Researcher: The target is a bacterial IS111A/IS1328/IS1533 transposase N-terminal domain-containing protein, possibly just one domain: MRKQANTKKDRATARDIILISKIYQSFEALEETLGKLKLEEPLFITHVAKKSFAEIIFKNIDEAEQKKLQEECRKKLN

The starting binder is a nanobody: QVQLQESGGGLVQAGGSLRLSCAASGSTEGIKSMGWYRQAPGKQREFVAISTYDGGGYAGSVKGRFTISRDNAKNTVYLQMNSLEPEDTAVYYCNVHLFFQDYWGQGTQVTVSA

Modelled complex:
């Protein structure tokens, strides 16, 4: 439960969390597919891109939003 | 949340072999890739190898000499290092990237003497 008052900014942040998690999940799906195809260099490039994306996102949001992103990704586990 | 336990480092002569192991524990649900990085004194940590569920990749400097493998049932990754050279001397780190975050092991020292 958020401690802050519910505002338009908070709703936009929640939508952003869903979209950002979808981008992250797309990196993971691409890694899996490239691995199945045995495409080593594209796999490594994709893996580095995923880590870079995650690092940039995390350092620009607070801990509460970081936890929301992690939880959103956890909900999408097979 | 994820804890990584490395083993297998040591001192070996050039041309020798070592096998590193890393077991993941804790909140391991969702781990899809596990990898190895290394850091020599005074240098930046560098990529060595990654294992995904169905594939993997290697840095050019170790391709053909190192083999990554994993036991998905045990959340364990291995690095077989053959034809070791003095420039392979480094602390080797196990890595898991999960839910936007990197987790690292404590590192295991590999020293290759001439």
């Amino acid at each position: 439960m958020r401690k802050q008052a519910n505002t338009k900014k908070d709703r936009a942040t929640a939508r952003d969390i869903i979209l950002i998690s979808k981008i992250y999940q797309s990196f993971e799906a691409l890694e899996e597919t490239l691995g199945k195809l045995k495409l080593e260099e594209p796999l490594f490039i994709t893996h580095v891109a995923k880590k870079s994306f995650a690092e940039i996102i995390f350092k620009n949001i607070d801990e509460a939003e970081q936890k929301k992103l992690q939880e959103e990704c956890r909900k999408k586990l097979n | 949340q994820v804890q990584l336990q490395e083993s297998g480092g040591g001192l070996v002569q050039a041309g020798g072999s070592l096998r590193l192991s890393c077991a993941a524990s804790g909140s391991t649900e969702g781990i899809k890739s596990m990898g190895w990085y290394r850091q020599a004194p005074g240098k930046q940590r560098e990529f060595v190898a990654i294992s995904t569920y169905d594939g993997g990749g290697y840095a050019g400097s170790v391709k053909g000499r190192f083999t990554i493998s994993r036991d998905n049932a045990k959340n364990t990754v291995y690095l077989q290092m053959n034809s070791l050279e003095p420039e392979d001397t480094a602390v080797y780190y196990c890595n898991v990237h999960l839910f936007f975050q990197d987790y690292w092991g404590q590192g295991t020292q590999v020293t290759v003497s001439a």

Where does it sit?

Modeller: On a mostly helical surface. Numbering each chain sequentially, its CDR3 loop meets target Tyr24, Lys51 and Gln70, while CDR2 lies by target Leu43 and His47. All structures and binding effects here are predictions, not measurements.

Researcher: The first step gives the binder asparagine in place of Ser33 in CDR1 and histidine in place of Gly57 in CDR2. What happens?

Modeller: Predicted affinity holds steady, so neither stays. Histidine reaches target Leu43 and Phe44, which glycine cannot, but binder Asp54 loses a backbone hydrogen bond. Asparagine, like serine, only grazes the target.

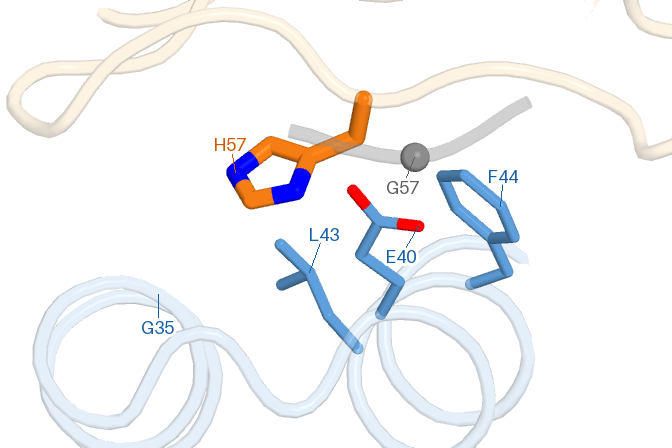
Histidine in place of Gly57 near target Leu43 and Phe44, with the old residue gray, the new orange and the target blue. Throughout, dashed lines are the polar contacts of just the one model drawn; a bond that most other predictions lack is treated as absent in the text.

Researcher: And proline in place of Ser33, with CDR3 taking threonine in place of His97 and asparagine in place of Phe99?

Modeller: Predicted affinity falls sharply. Proline makes little contact. Threonine loses histidine's hydrogen bond to target Tyr24, and asparagine gives up the ring's packing on target Cys73, Arg74 and Leu77. Both may be too small.

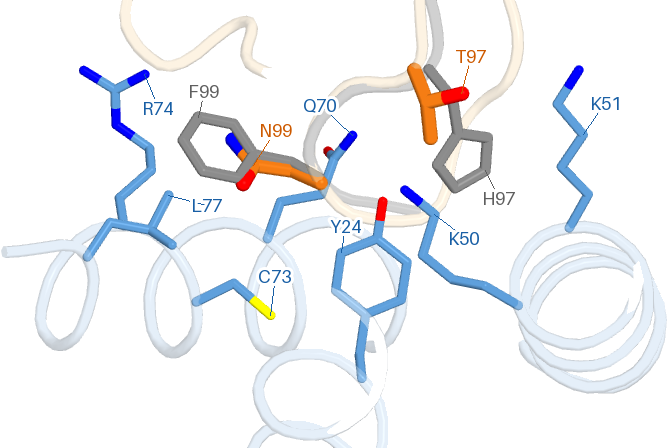
Threonine in place of His97 and asparagine in place of Phe99, near target Tyr24 and Leu77.

Researcher: What about histidine in place of Gly57 with glutamate in place of Asp102 in CDR3?

Modeller: Predicted affinity rises, making this the current lead. Histidine rests against target Phe44, and the longer glutamate keeps aspartate's salt bridge to target Lys51. Histidine's earlier pairing shows no gain, so it cannot take sole credit.

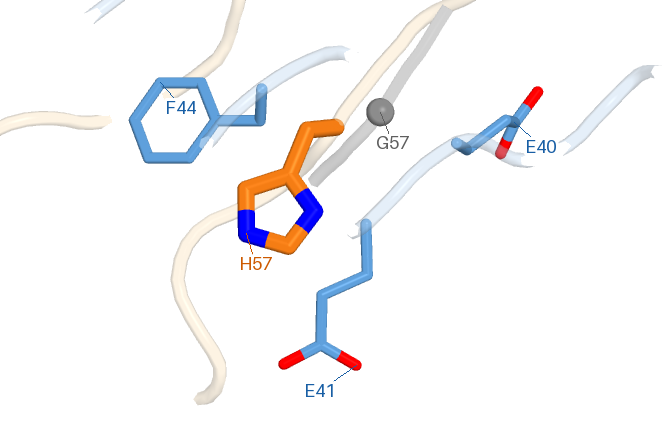
Histidine in place of Gly57, near target Glu40 and Phe44.

Researcher: Next, threonine in place of Glu29 in CDR1, plus arginine in place of Tyr53 and valine in place of Gly55 in CDR2?

Modeller: The set is predicted to be neutral and is dropped. Arginine turns tyrosine's packing into salt bridges with target Glu28 and Glu31, valine adds contact around target Leu43, and threonine still touches target Leu77. Binder Glu102 loses its salt bridge, perhaps offsetting the gains.

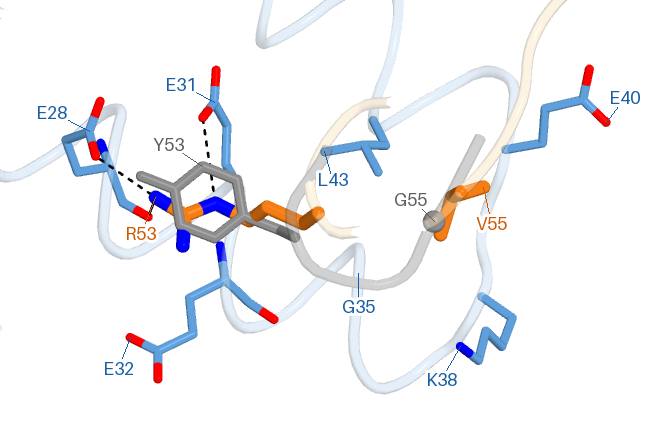
Arginine in place of Tyr53 and valine in place of Gly55, near target Glu28, Glu31 and Leu43.

Researcher: Suppose we put aspartate in place of Glu29, Gly56 and Phe100?

Modeller: Predicted affinity decreases steeply, leaving no reliable binding geometry. The current lead's Phe100, in CDR3, fills a hydrophobic pocket including target Ile20, Tyr24, Phe53, Phe58 and Leu69. Burying a charge there is probably costly.

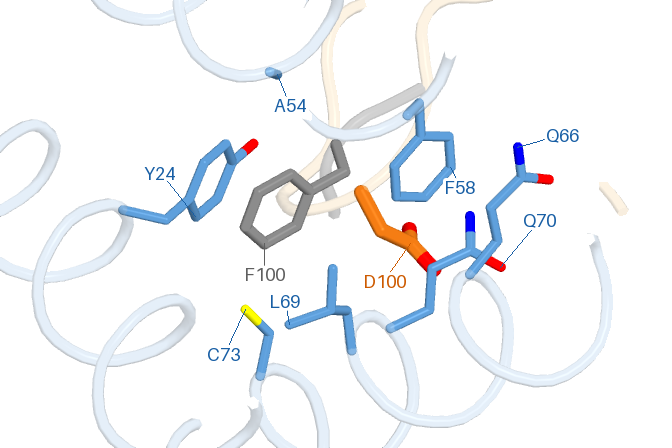
Aspartate in place of Phe100, overlaid on the earlier pose near target Tyr24 and Phe58.

Researcher: How about isoleucine in place of His57, valine in place of Phe99 and tryptophan in place of Phe100?

Modeller: That is predicted to be strongly deleterious, and the complex becomes uncertain. Tryptophan may crowd the pocket, while valine probably covers less than phenylalanine; the three effects cannot be separated.

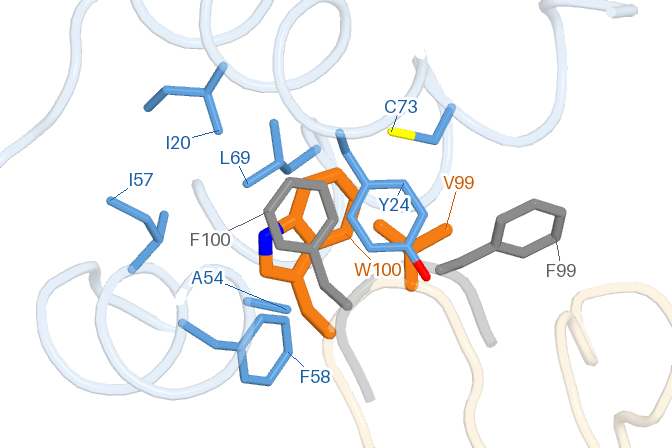
Valine in place of Phe99 and tryptophan in place of Phe100, near target Tyr24 and Cys73.

Researcher: And arginine in place of Tyr53, valine in place of Gly55 and leucine in place of His97?

Modeller: Predicted affinity increases, and all three join the current lead. Arginine pairs with target Glu31, and valine nestles against target Gly35, Lys38, Glu40 and Leu43. Leucine trades the hydrogen bond to target Tyr24 for packing along target His47, Lys50 and Lys51, plausibly suiting the lysines' hydrocarbon stems. The earlier neutral set hints that leucine matters, though it also changes binder Glu29.

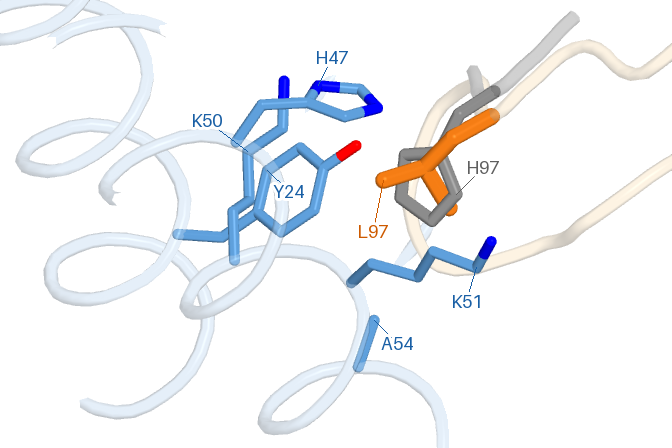
Leucine in place of His97, near target His47, Lys50 and Lys51.

Researcher: Now arginine in place of Val55, valine in place of Phe100 and serine in place of Tyr103 in CDR3?

Modeller: Predicted affinity falls a long way, with no dependable pose. Binder Tyr103 hardly meets the target, so likelier causes are an underfilled pocket or arginine's charge near target Lys38.

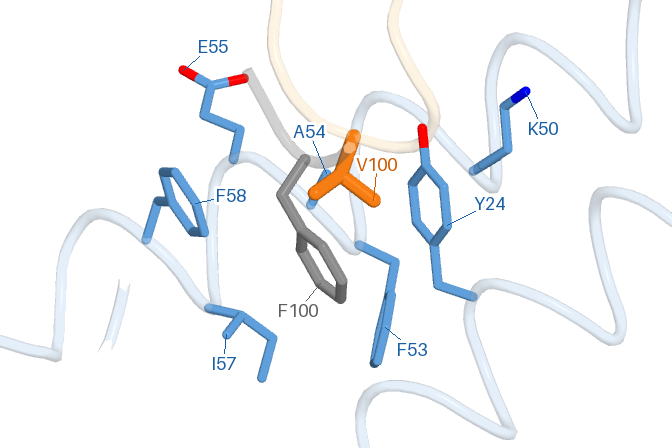
Valine in place of Phe100, overlaid on the earlier pose near target Phe53 and Phe58.

Researcher: What of alanine in place of Gly56 in CDR2 and tyrosine in place of Phe99?

Modeller: They are predicted to be neutral, leaving the current lead unchanged. Alanine, like glycine, only brushes target Glu40. Tyrosine preserves the ring's packing and adds a hydrogen bond to target Asn78, while binder Glu29 leaves target Leu77.

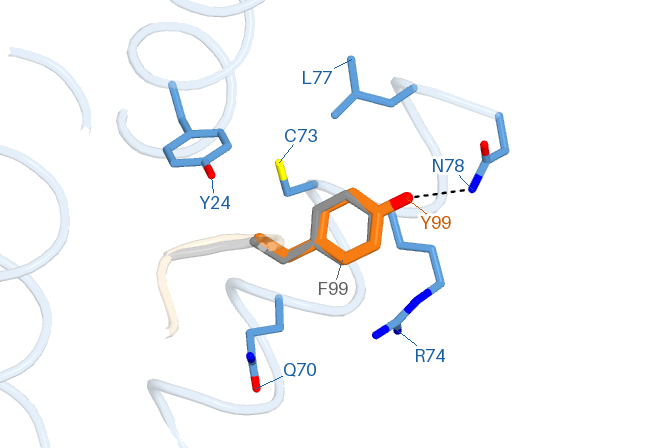
Tyrosine in place of Phe99, near target Leu77 and Asn78.

Researcher: Within CDR3, threonine in place of Asn95, valine in place of Leu97 and arginine in place of Phe100?

Modeller: A large decrease in predicted affinity follows, without a trustworthy complex. Binder Asn95 makes little contact to begin with, but valine shortens the side chain lying against the target lysines, and arginine's charge presumably suits the pocket poorly.

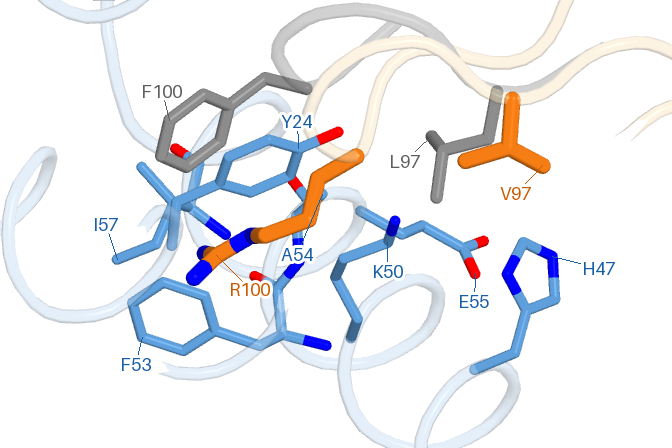
Valine in place of Leu97 and arginine in place of Phe100, overlaid on the earlier pose near target Lys50 and Phe53.

Researcher: Then phenylalanine in place of Thr52 in CDR2, glycine in place of Val55 and aspartate in place of Phe99?

Modeller: These are predicted to be severely deleterious, and the binder's placement is unclear. Glycine and aspartate remove hydrophobic surface, and phenylalanine may be too bulky beside target Leu43.

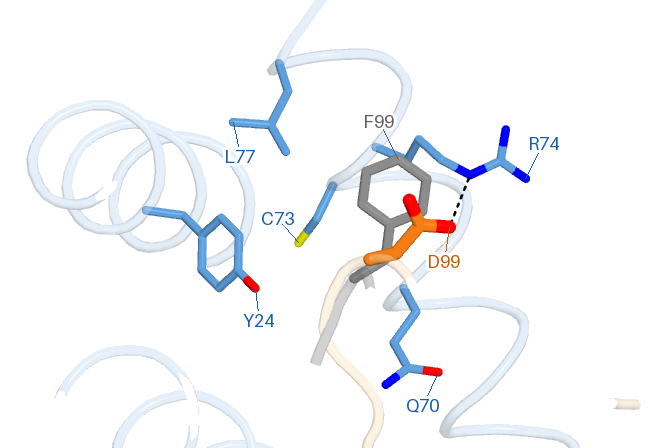
Aspartate in place of Phe99, near target Cys73, Arg74 and Leu77.

Researcher: And tyrosine in place of Leu98 in CDR3 with arginine in place of Phe100?

Modeller: Predicted affinity falls heavily, and no convincing pose emerges. Binder Leu98 is peripheral, so suspicion again rests on putting a charge in the pocket.

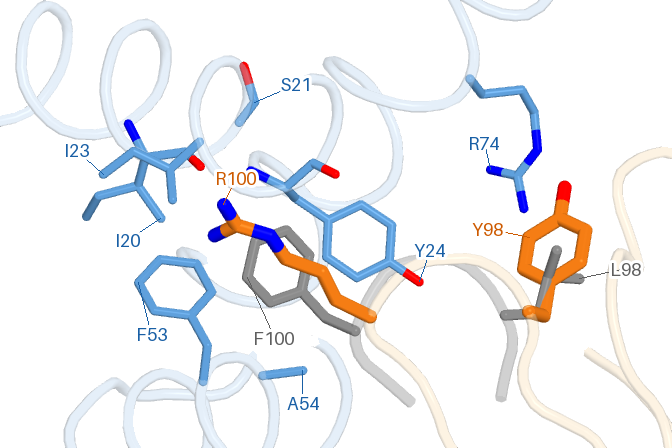
Tyrosine in place of Leu98 and arginine in place of Phe100, overlaid on the earlier pose near target Ile20 and Tyr24.

Researcher: What about arginine in place of Thr52 and leucine in place of Phe100?

Modeller: Predicted affinity decreases. Leucine occupies the pocket but misses target Ile20 and Ile57. Arginine gains salt bridges to target Glu28, Glu31 and Glu32, yet approaches the positive target Lys50. Either replacement could be responsible.

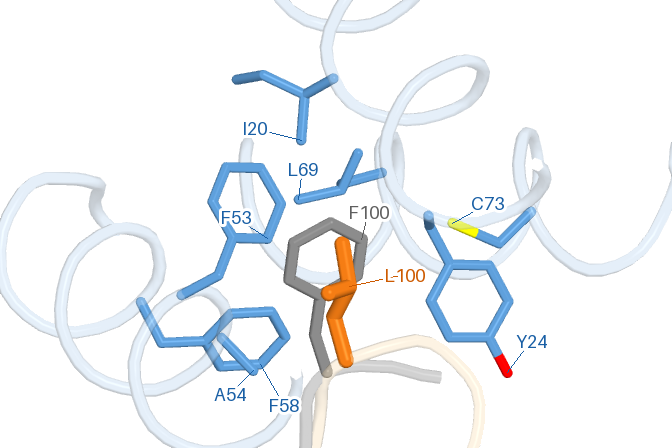
Leucine in place of Phe100, near target Ile20, Tyr24 and Phe58.

Researcher: How do serine in place of Gly30 in CDR1 and leucine in place of Arg53 fare?

Modeller: The pair is predicted to be deleterious. Serine makes no lasting contact. Leucine still touches target Glu31 but loses arginine's salt bridge and its hydrogen bond to the target Glu28 backbone, suggesting this acidic patch prefers a positive partner.

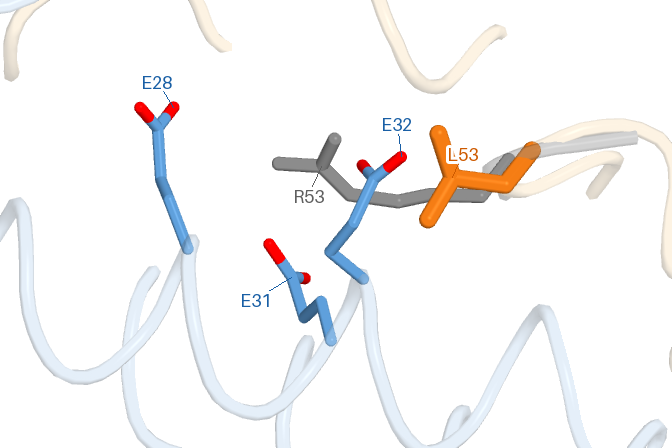
Leucine in place of Arg53, near target Glu28, Glu31 and Glu32.

Researcher: And asparagine in place of Ser33, glycine in place of Asp54 in CDR2 and tyrosine in place of Phe99?

Modeller: This step is predicted to be beneficial and becomes the current lead. Asparagine now packs against target His47, and tyrosine again bonds to target Asn78. Both also appear in neutral steps, and neither aspartate nor glycine holds a target contact, so the gain's source is unclear.

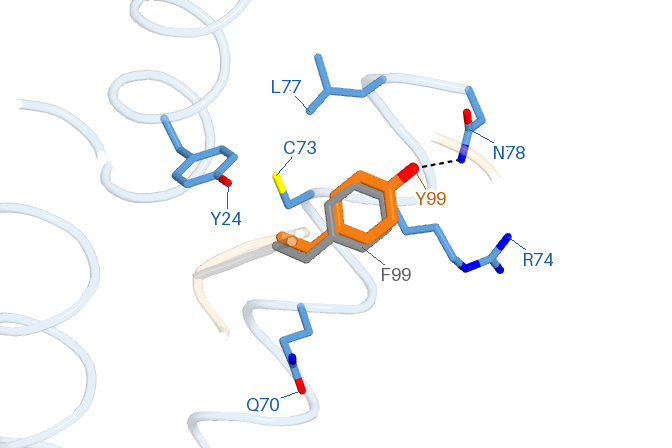
Tyrosine in place of Phe99, near target Arg74 and Asn78.

Researcher: What about serine in place of Thr52, lysine in place of Arg53 and valine in place of Phe100?

Modeller: Predicted affinity falls drastically, and the pose is unresolved. Serine and lysine are fairly conservative, so valine's poor filling of the pocket is the likeliest cause.

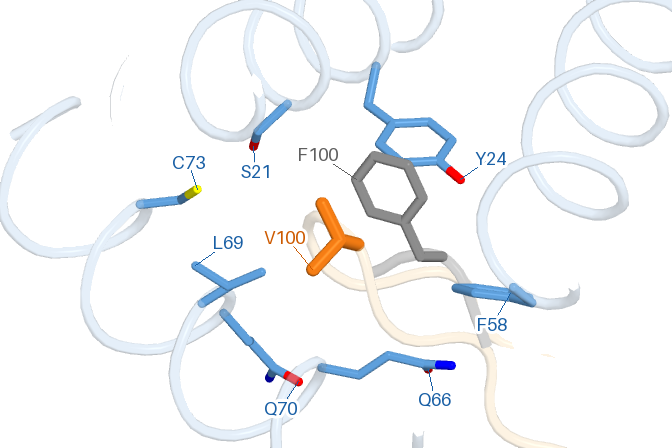
Valine in place of Phe100, near target Tyr24, Phe58 and Leu69.

Researcher: Which design comes out best?

Modeller: The current lead, with a confidently modelled interface and predicted affinity far above the start: QVQLQESGGGLVQAGGSLRLSCAASGSTEGIKNMGWYRQAPGKQREFVAISTRGVGHYAGSVKGRFTISRDNAKNTVYLQMNSLEPEDTAVYYCNVLLYFQEYWGQGTQVTVSA

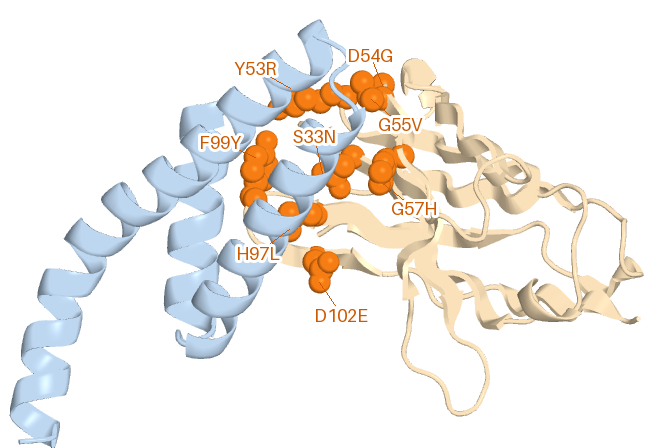
The final complex, target pale blue and binder pale orange, with changed side chains as orange spheres.

Researcher: So what does this target want?

Modeller: The predictions favor keeping binder Phe100 in the hydrophobic pocket, with an aromatic ring at binder position 99 against target Cys73, Arg74 and Leu77. They also favor binder Leu97 along the target lysines, an acid at binder 102 for target Lys51, binder Arg53 at the acidic patch, and binder Val55 and His57 near target Leu43 and Phe44. Avoid small residues at binder 99 and charged, smaller or bulkier ones at 100. Every replacement is judged alongside others, so these individual preferences remain inferences.